A lone tryptophan sits on a helix of our target, beside a leucine and a turn away from a glutamate. The target is cell division protein FtsZ from Paenibacillus, possibly just one domain of it, and the binder is an antibody Fv.

Target sequence: MNREEILNALLCTIDETGLWMLATLRVANKPVAKSYLRDITNKRYIETKIQPEEKKLIPSRYSLDITTAKLEGAALIEVDRVGQTRFYKLTTLGNEVIKFREMMRNGVN

Starting antibody: VH: QVQLQESGPGLVKPSQTLSLTCSFSGFSLSTTRGEVGWIRQPSGKGLEWLAHIRSDDRKAYNPSLKSRLTISKDTSKNQVSLKITSVTAADTAVYFCAHWPEILSNNAYWGQGTLVTVSS VL: DIQMTQSTSSLSASVGDRVTITCRASQSYNKDLNWYQQKPGKAVKLLIYYASSLASGVPSRFSGSGSGTDYTLTISSLQQEDFATYFCQQEFKGQWTFGQGTKLEIK

Predicted structure:
């Protein structure tokens, strides 16, 4: 498997919620607390809506926990525990995957 | 809210340049979040992507047609233009413009299309 | 270069039927696959994006699934307004490729 094939395989395991969470962490470019990650991800998702009837992308703690667990299991995000608070950030691989997705969408001029 | 409207010549002679304009409202290409593109459909056939342009001015072209295509935008007028050089009868089609928001195209908006006929 | 194949060009069904339309990509890439609905005289409508995510305002009877090379659009209980032509589309390296379409006709 070459690098491109590996990155594509990783993308295929990531659902829409995971993609939005990775994009949010890339923009934040710093560790963020788990509940704040949910709130900001939901905010960014809603800001792309032209019609305001859409439900929250991450409507519950359960959805948040599942999404963070999947991304952590794929080594795309990592957690640092400071006291009782969990802080999340992108790994190097997580940054590569989201950048690869953007490149695939935008193409080469 | 979001609306796109194509305008074009209707009839073009072979070997000439086809010029199309997409005028849109309800969004702006003043950010890096989105793109407007062109798709065509010959009568009774499928959809063929031609080109798109992003708010940051990055462009993409169908490689089989790239030498004949030029896409550009005028952000102040909310317009995107496409030129197709050296047209033939194979370029006869309905031409659509469309808009895709940000990283995931969770909505897409298409114009109604404009028919262009290439004929002697 | 990715080719998108919809092996069925036309499909007949009745109101209330469960309908499945398939799309095959020539290469296995990410899930950046969309489904569109086209009716004569109307603007093309996005139904499904990212293989399985429902677009805004699209009824829940529509669903998408698949990964790799094989993707499906399912209509769980066909309605009168669902008779249309359905296209899959994939984005790869900034290039867009459409399937040839599947026309869904009333039986």
């Amino acid at each position: 498997m070459n690098r491109e094939e590996i990155l594509n395989a990783l993308l295929c395991t990531i659902d829409e919620t995971g993609l939005w969470m990775l994009a949010t962490l890339r923009v934040a470019n710093k560790p963020v607390a788990k509940s704040y990650l949910r709130d900001i991800t939901n905010k960014r998702y809603i800001e792309t809506k032209i019609q305001p009837e859409e439900k929250k992308l991450i409507p519950s703690r359960y959805s948040l926990d599942i999404t963070t667990a999947k991304l952590e299991g794929a080594a795309l995000i990592e957690v640092d525990r400071v006291g009782q608070t969990r802080f999340y950030k992108l790994t190097t691989l997580g940054n590569e995957v989201i950048k690869f997705r953007e490149m695939m969408r935008n193409g080469v001029n | 809210q979001v609306q796109l409207q194509e305008s074009g010549p209707g009839l073009v002679k072979p070997s000439q340049t086809l010029s199309l304009t997409c005028s849109f409202s309800g969004f702006s290409l003043s950010t890096t979040r989105g793109e407007v593109g062109w798709i065509r459909q010959p009568s009774g056939k499928g959809l063929e992507w031609l080109a798109h342009i992003r708010s940051d001015d990055r462009k993409a072209y169908n490689p089989s047609l790239k030498s004949r295509l030029t896409i550009s935008k005028d952000t102040s007028k909310n317009q995107v233009s496409l030129k197709i050089t050296s047209v033939t009868a194979a370029d006869t089609a309905v031409y659509f413009c469309a808009h895709w928001p940000e990283i995931l195209s969770n909505n897409a908006y298409w114009g109604q299309g404009t028919l262009v006929t290439v004929s002697s | 270069d990715i080719q998108m194949t919809q092996s069925t060009s036309s499909l007949s069904a009745s109101v209330g039927d469960r309908v499945t339309i398939t799309c095959r990509a020539s290469q296995s890439y990410n899930k950046d696959l969309n489904w569109y609905q086209q009716k004569p005289g109307k603007a093309v409508k996005l139904l499904i994006y990212y293989a399985s995510s429902l677009a805004s305002g699209v009824p829940s009877r529509f669903s998408g699934s698949g990964s790799g090379t094989d993707y499906t659009l399912t209509i769980s209980s066909l309605q009168q307004e669902d008779f249309a032509t359905y296209f899959c589309q994939q984005e790869f390296k900034g290039q867009w490729t459409f399937g040839q379409g599947t026309k869904l006709e009333i039986k």

The structures and binding effects that follow, however plausible, are computed predictions and have not been measured. Numbering runs sequentially along each chain, without an antibody scheme. Each round is compared with the baseline, the best design so far.

We begin with heavy-chain I103F, in CDR-H3, where the isoleucine's backbone hydrogen-bonds to target Arg101 and Arg105. What is your verdict on predicted binding: tighter, looser or the same?

Result: Much tighter, and I103F enters the baseline. The phenylalanine lies against target Leu19, Trp20 and Ala23. Its larger ring probably covers a hydrophobic patch that isoleucine cannot fill.

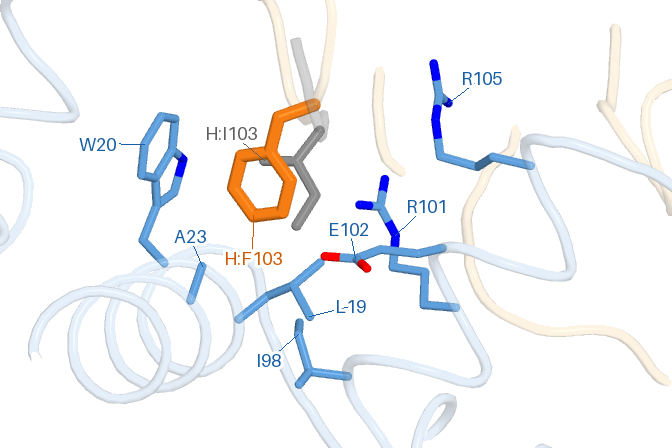
Heavy-chain I103F near target Leu19, Trp20 and Ala23, with the old side chain gray, the new one orange and target residues blue. These views use one predicted model apiece and draw its polar contacts as dashes; the description keeps to bonds found in a majority of the models.

Light-chain Lys31 touches target Cys12 and hydrogen-bonds to the backbone of Cys12 and Ile14. Is K31E deleterious to modelled binding?

Result: Yes, severely, so lysine stays. No reliable pose emerges. Backbone carbonyls accept hydrogen bonds, and glutamate presumably fails because it has none to donate.

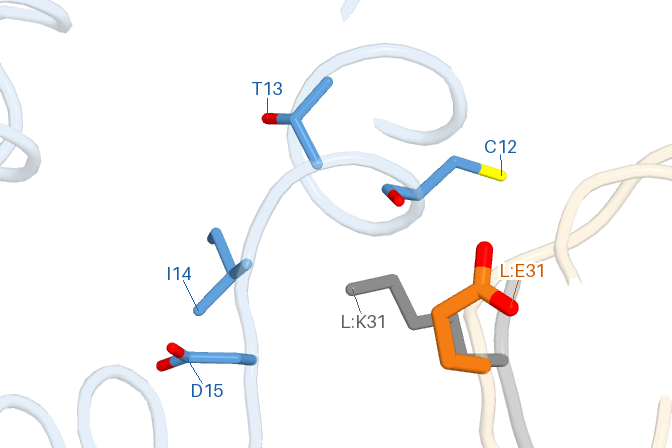
Light-chain K31E beside target Cys12, Thr13, Ile14 and Asp15.

Heavy-chain Ser105 has no lasting contact with the target. Is it correct to expect S105T to outperform the baseline?

Result: Incorrect; predicted binding is on par, and the baseline stands. Threonine finds no steady partner either, so its extra methyl seems to add little here.

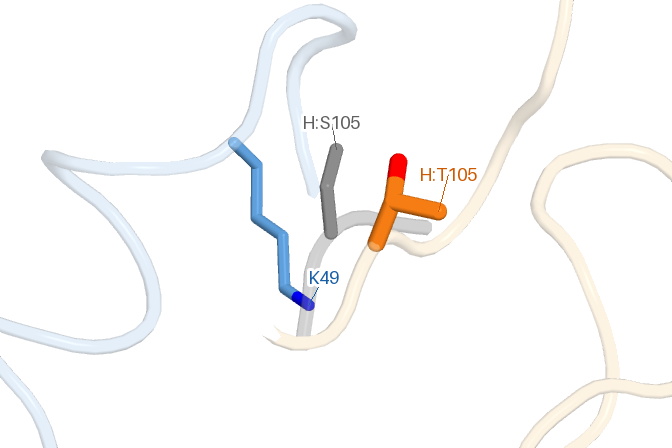
Heavy-chain S105T with target Lys49.

Now take light-chain D32N/Y49M. Asp32 forms a salt bridge with target Arg101, while framework Tyr49 rests against target Glu16 and hydrogen-bonds to it. Should we expect tighter, looser or unchanged binding?

Result: Far looser in the prediction, and the pair is dropped. The complex cannot be placed with confidence. Losing either the charge or the hydroxyl could be responsible, and this round cannot separate them.

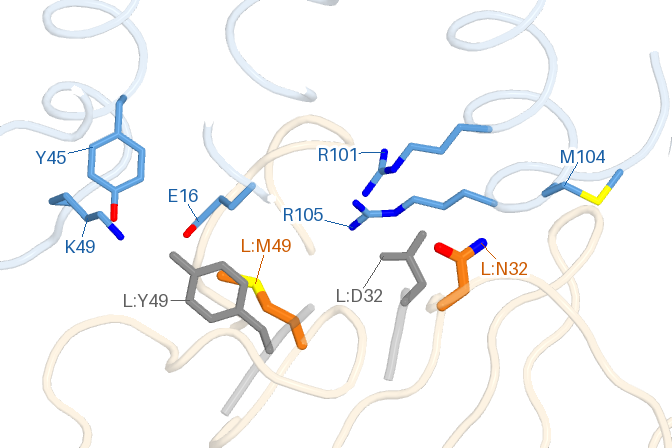
Light-chain D32N/Y49M with target Glu16, Arg101 and Arg105.

Light-chain Tyr50 spans target Asp15, Glu16 and Leu19 and hydrogen-bonds to the backbone of Ile14. Does Y50I harm computed binding?

Result: Yes, greatly, and tyrosine remains. There is no trustworthy structure to inspect, but isoleucine lacks both the flat ring and the hydroxyl that this partly polar surface appears to need.

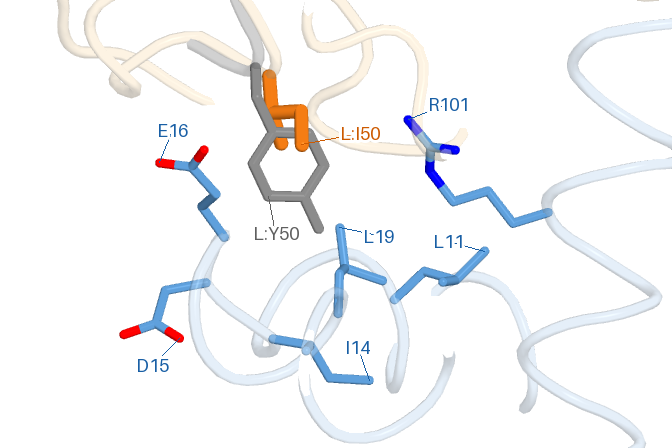
Light-chain Y50I among target Ile14, Asp15, Glu16 and Leu19.

Consider N107E/N30Y. Heavy-chain Asn107 has no stable contact, while light-chain Asn30 touches target Leu11 and bonds through its backbone to target Asn8. Would you expect this variant to outperform the baseline?

Result: No, the two are predicted to bind alike, and neither substitution is kept. The glutamate meets target Lys49 and Ile50 and bonds to the backbone of Ile50 and Gln51, while the tyrosine also reaches target Arg101 and Met104. Heavy-chain Arg54 and Leu104 lose some packing, which may offset these gains.

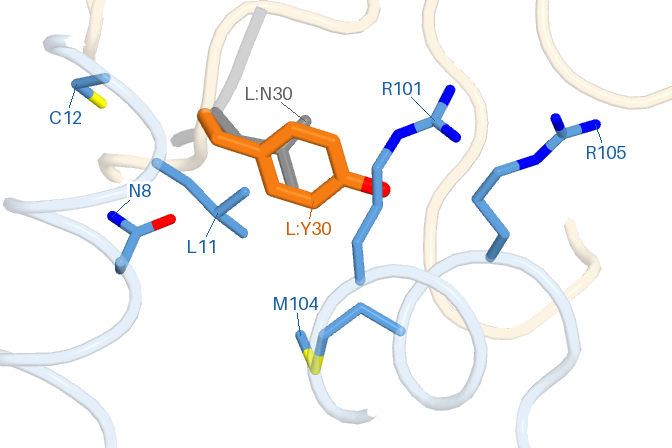
Light-chain N30Y with target Asn8, Leu11, Arg101 and Met104.

Light-chain Y49D replaces the tyrosine that lies against target Glu16 and hydrogen-bonds to it. Your verdict on modelled binding: tighter, looser or the same?

Result: Much looser, with no dependable pose, so the baseline holds. Aspartate probably puts negative charge beside the target's glutamate. It also removes the ring and hydroxyl, as methionine does.

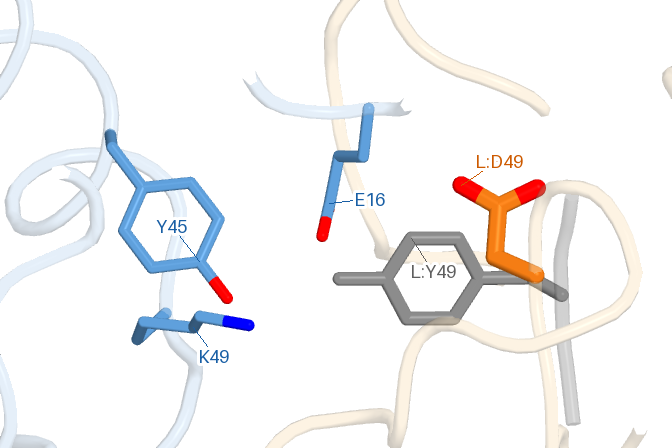
Light-chain Y49D near target Glu16, Tyr45 and Lys49.

Return to light-chain Asn30, with its backbone bond to target Asn8 and its contact with Leu11. Is N30V deleterious to predicted binding?

Result: No, it is neutral, and it is not adopted. Valine preserves both contacts and also touches target Arg101. The tolerance makes sense if the hydrogen bond needs only the main chain.

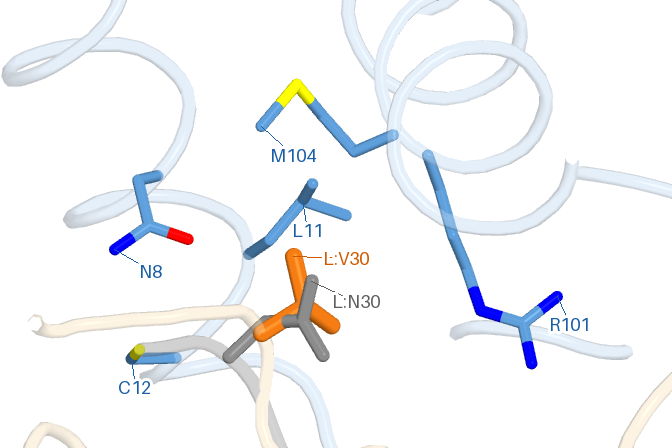
Light-chain N30V beside target Asn8, Leu11 and Arg101.

Heavy-chain Lys59, in CDR-H2, only grazes target Asn109 in the baseline. Is it fair to say that K59I binds better in the model?

Result: No, it performs about equally, and lysine stays. Isoleucine makes no persistent contact, suggesting that little depends on this peripheral position.

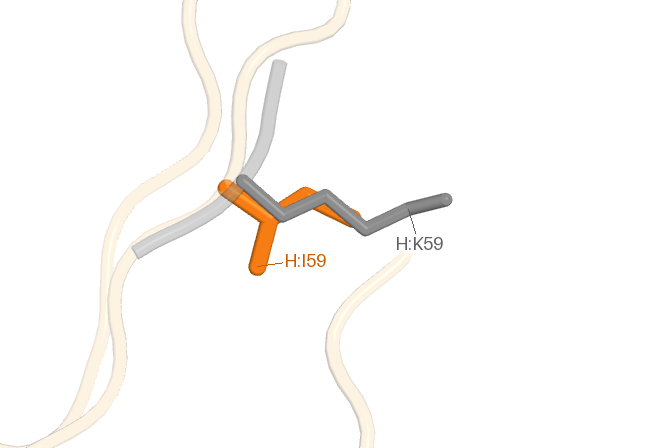
Heavy-chain K59I, with no target residue near enough to draw.

In the same loop, heavy-chain Arg54 leans on target Asn106 and hydrogen-bonds to it. Does R54E make computed binding tighter, looser or no different?

Result: Looser, so arginine is retained. The shorter glutamate scarcely reaches target Asn106, and the missing hydrogen bond is a likely cost.

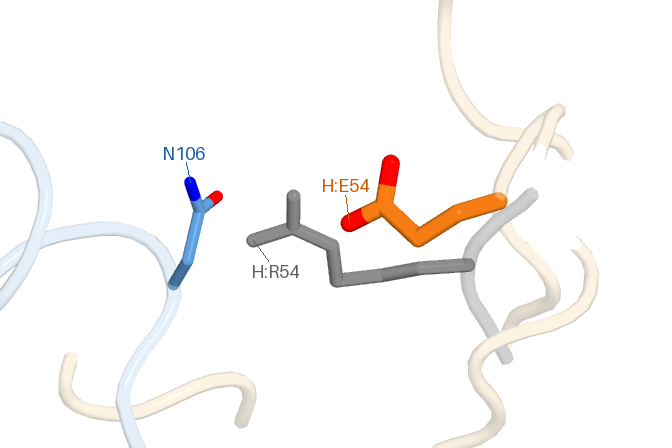
Heavy-chain R54E with target Asn106.

Heavy-chain Leu104 contacts target Glu16, Leu19, Trp20 and Arg101, while light-chain Tyr50 covers target Asp15, Glu16 and Leu19 and bonds to the Ile14 backbone. Is L104Y/Y50K deleterious to predicted binding?

Result: Yes, strongly, and the pair is discarded. No convincing pose is found. Losing Tyr50 is a plausible cause, given Y50I, but the bulkier replacement for leucine may also crowd the site.

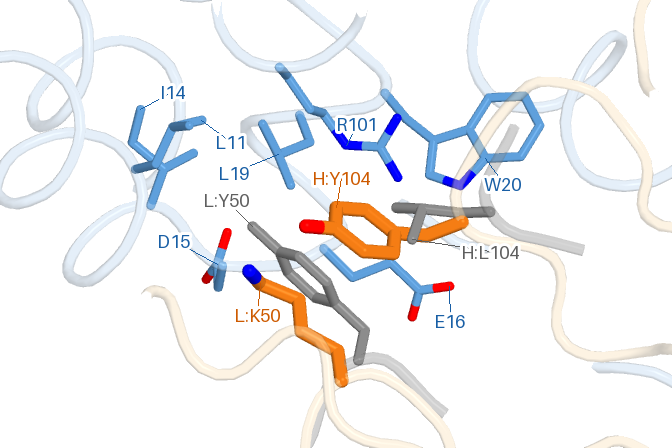
Heavy-chain L104Y and light-chain Y50K with target Asp15, Glu16, Leu19 and Trp20.

Light-chain Ala55, in CDR-L2, has no regular partner on the target. Is it correct that A55R outperforms the baseline in modelled binding?

Result: Correct, and it joins I103F in the baseline. Arginine makes no steady contact either. Elsewhere, heavy-chain Ser105 and light-chain Tyr29 gain hydrogen bonds to target Arg105, while some CDR-H3 packing disappears. The effect may be indirect; the contacts do not settle it.

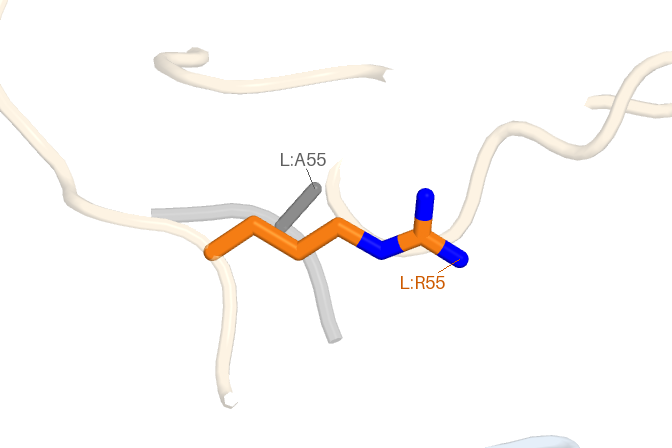
Light-chain A55R, with no target residue close enough to show.

Light-chain Ser28 just brushes target Asn8. What is your verdict on S28K: tighter, looser or the same predicted binding?

Result: About the same, so serine stays. Lysine also only skims Asn8, and light-chain Asn30 loses its backbone bond there, apparently at little cost.

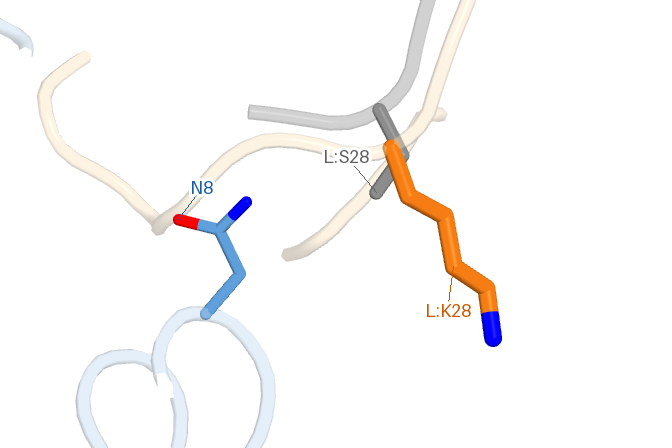
Light-chain S28K with target Asn8.

Heavy-chain Arg58 makes only glancing contact with target Asn109. Does R58K hurt computed binding?

Result: No, it is neutral, and the baseline is unchanged. Lysine grazes target Val108 instead. Despite a few shifted contacts elsewhere, exchanging positive side chains at this edge seems to matter little.

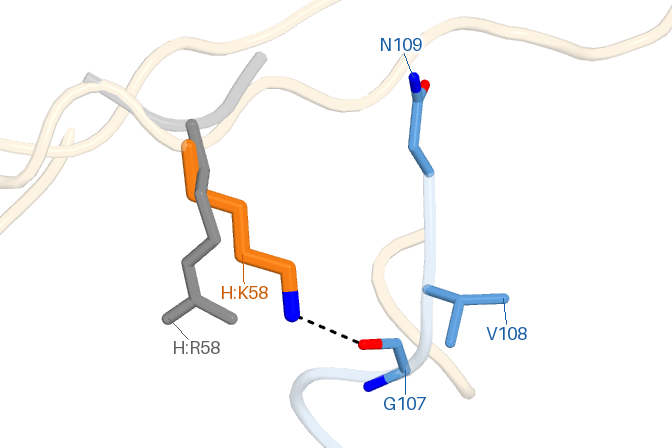
Heavy-chain R58K near target Gly107, Val108 and Asn109.

Heavy-chain Asn106, in CDR-H3, lightly touches target Trp20, Tyr45 and Lys49. Is it correct to expect N106Y to outperform the baseline?

Result: Incorrect; it is predicted to underperform badly, and asparagine remains. Tyrosine hydrogen-bonds to target Lys49, but heavy-chain Leu104 leaves target Leu19, and light-chain Tyr29 loses its bond to target Arg105. The large ring probably displaces its neighbours.

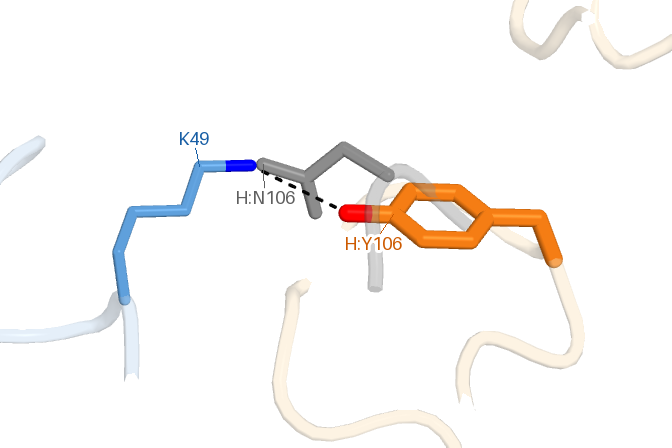
Heavy-chain N106Y with target Lys49, the old binder laid onto the new pose.

Now combine S105T/N30Y. Heavy-chain Ser105 currently hydrogen-bonds to target Arg105, and light-chain Asn30 contacts target Asn8 and Leu11. Is modelled binding tighter, looser or the same?

Result: Tighter, and both enter the baseline. Threonine keeps the hydrogen bond, tyrosine adds contact with target Met104, and the heavy-chain Phe103 backbone bonds to target Arg105, though some other contacts are lost. Both substitutions appear in earlier neutral variants, so the gain may depend on their pairing or on A55R.

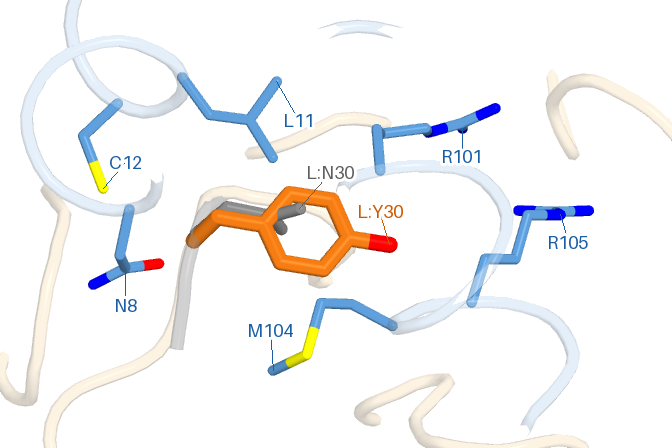
Light-chain N30Y among target Asn8, Leu11, Met104 and Arg105.

Heavy-chain Pro101 bonds through its backbone to target Arg105, while light-chain Tyr30 contacts target Asn8, Leu11 and Met104. Is P101G/Y30N deleterious to predicted binding?

Result: No, it is neutral, and the baseline stands. Glycine preserves the backbone bond, while asparagine gives up Met104. New heavy-chain contacts with target Trp20, Thr48 and Ile50 may compensate.

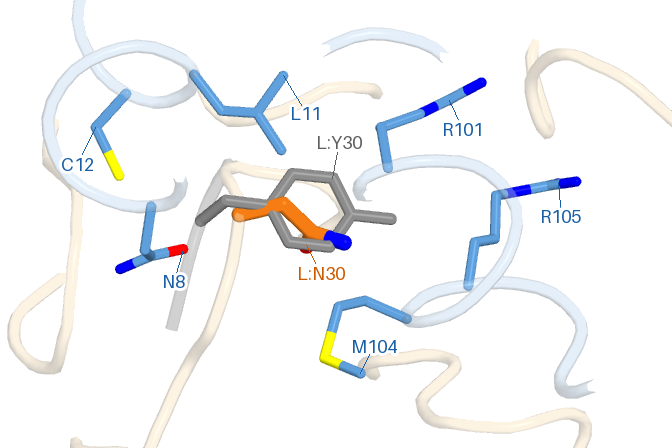
Light-chain Y30N beside target Asn8, Leu11 and Met104.

The best design overall carries heavy-chain I103F/S105T and light-chain N30Y/A55R, and it is predicted to bind far better than the starting antibody.

Final antibody: VH: QVQLQESGPGLVKPSQTLSLTCSFSGFSLSTTRGEVGWIRQPSGKGLEWLAHIRSDDRKAYNPSLKSRLTISKDTSKNQVSLKITSVTAADTAVYFCAHWPEFLTNNAYWGQGTLVTVSS VL: DIQMTQSTSSLSASVGDRVTITCRASQSYYKDLNWYQQKPGKAVKLLIYYASSLRSGVPSRFSGSGSGTDYTLTISSLQQEDFATYFCQQEFKGQWTFGQGTKLEIK

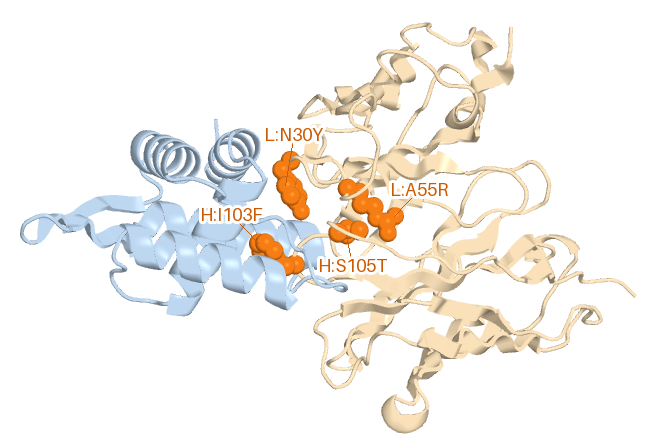
The whole final complex, with the target pale blue, the binder pale orange and side chains that differ from the start as orange spheres.

So what does this target want? The predictions favor an aromatic ring at heavy-chain 103 over target Leu19, Trp20 and Ala23, with heavy-chain Leu104 alongside. On the light chain, they favor tyrosines at 49 and 50 around target Glu16, and a donor such as Lys31 for the backbone of target Cys12 and Ile14. The best model also pairs light-chain Asp32 with target Arg101 and Arg105, and light-chain Glu91 with Arg105, although neither acid is tested alone.

Arginine is favored at heavy-chain 54 and, for unclear reasons, at light-chain 55, while heavy-chain Thr105 and light-chain Tyr30 help as a pair. Light-chain 28 and 30 and heavy-chain 58 and 59 tolerate the changes tried. The predictions argue against acids at light-chain 31 or 49 or heavy-chain 54, against replacing either tyrosine beside target Glu16, and against a bulky ring at heavy-chain 106.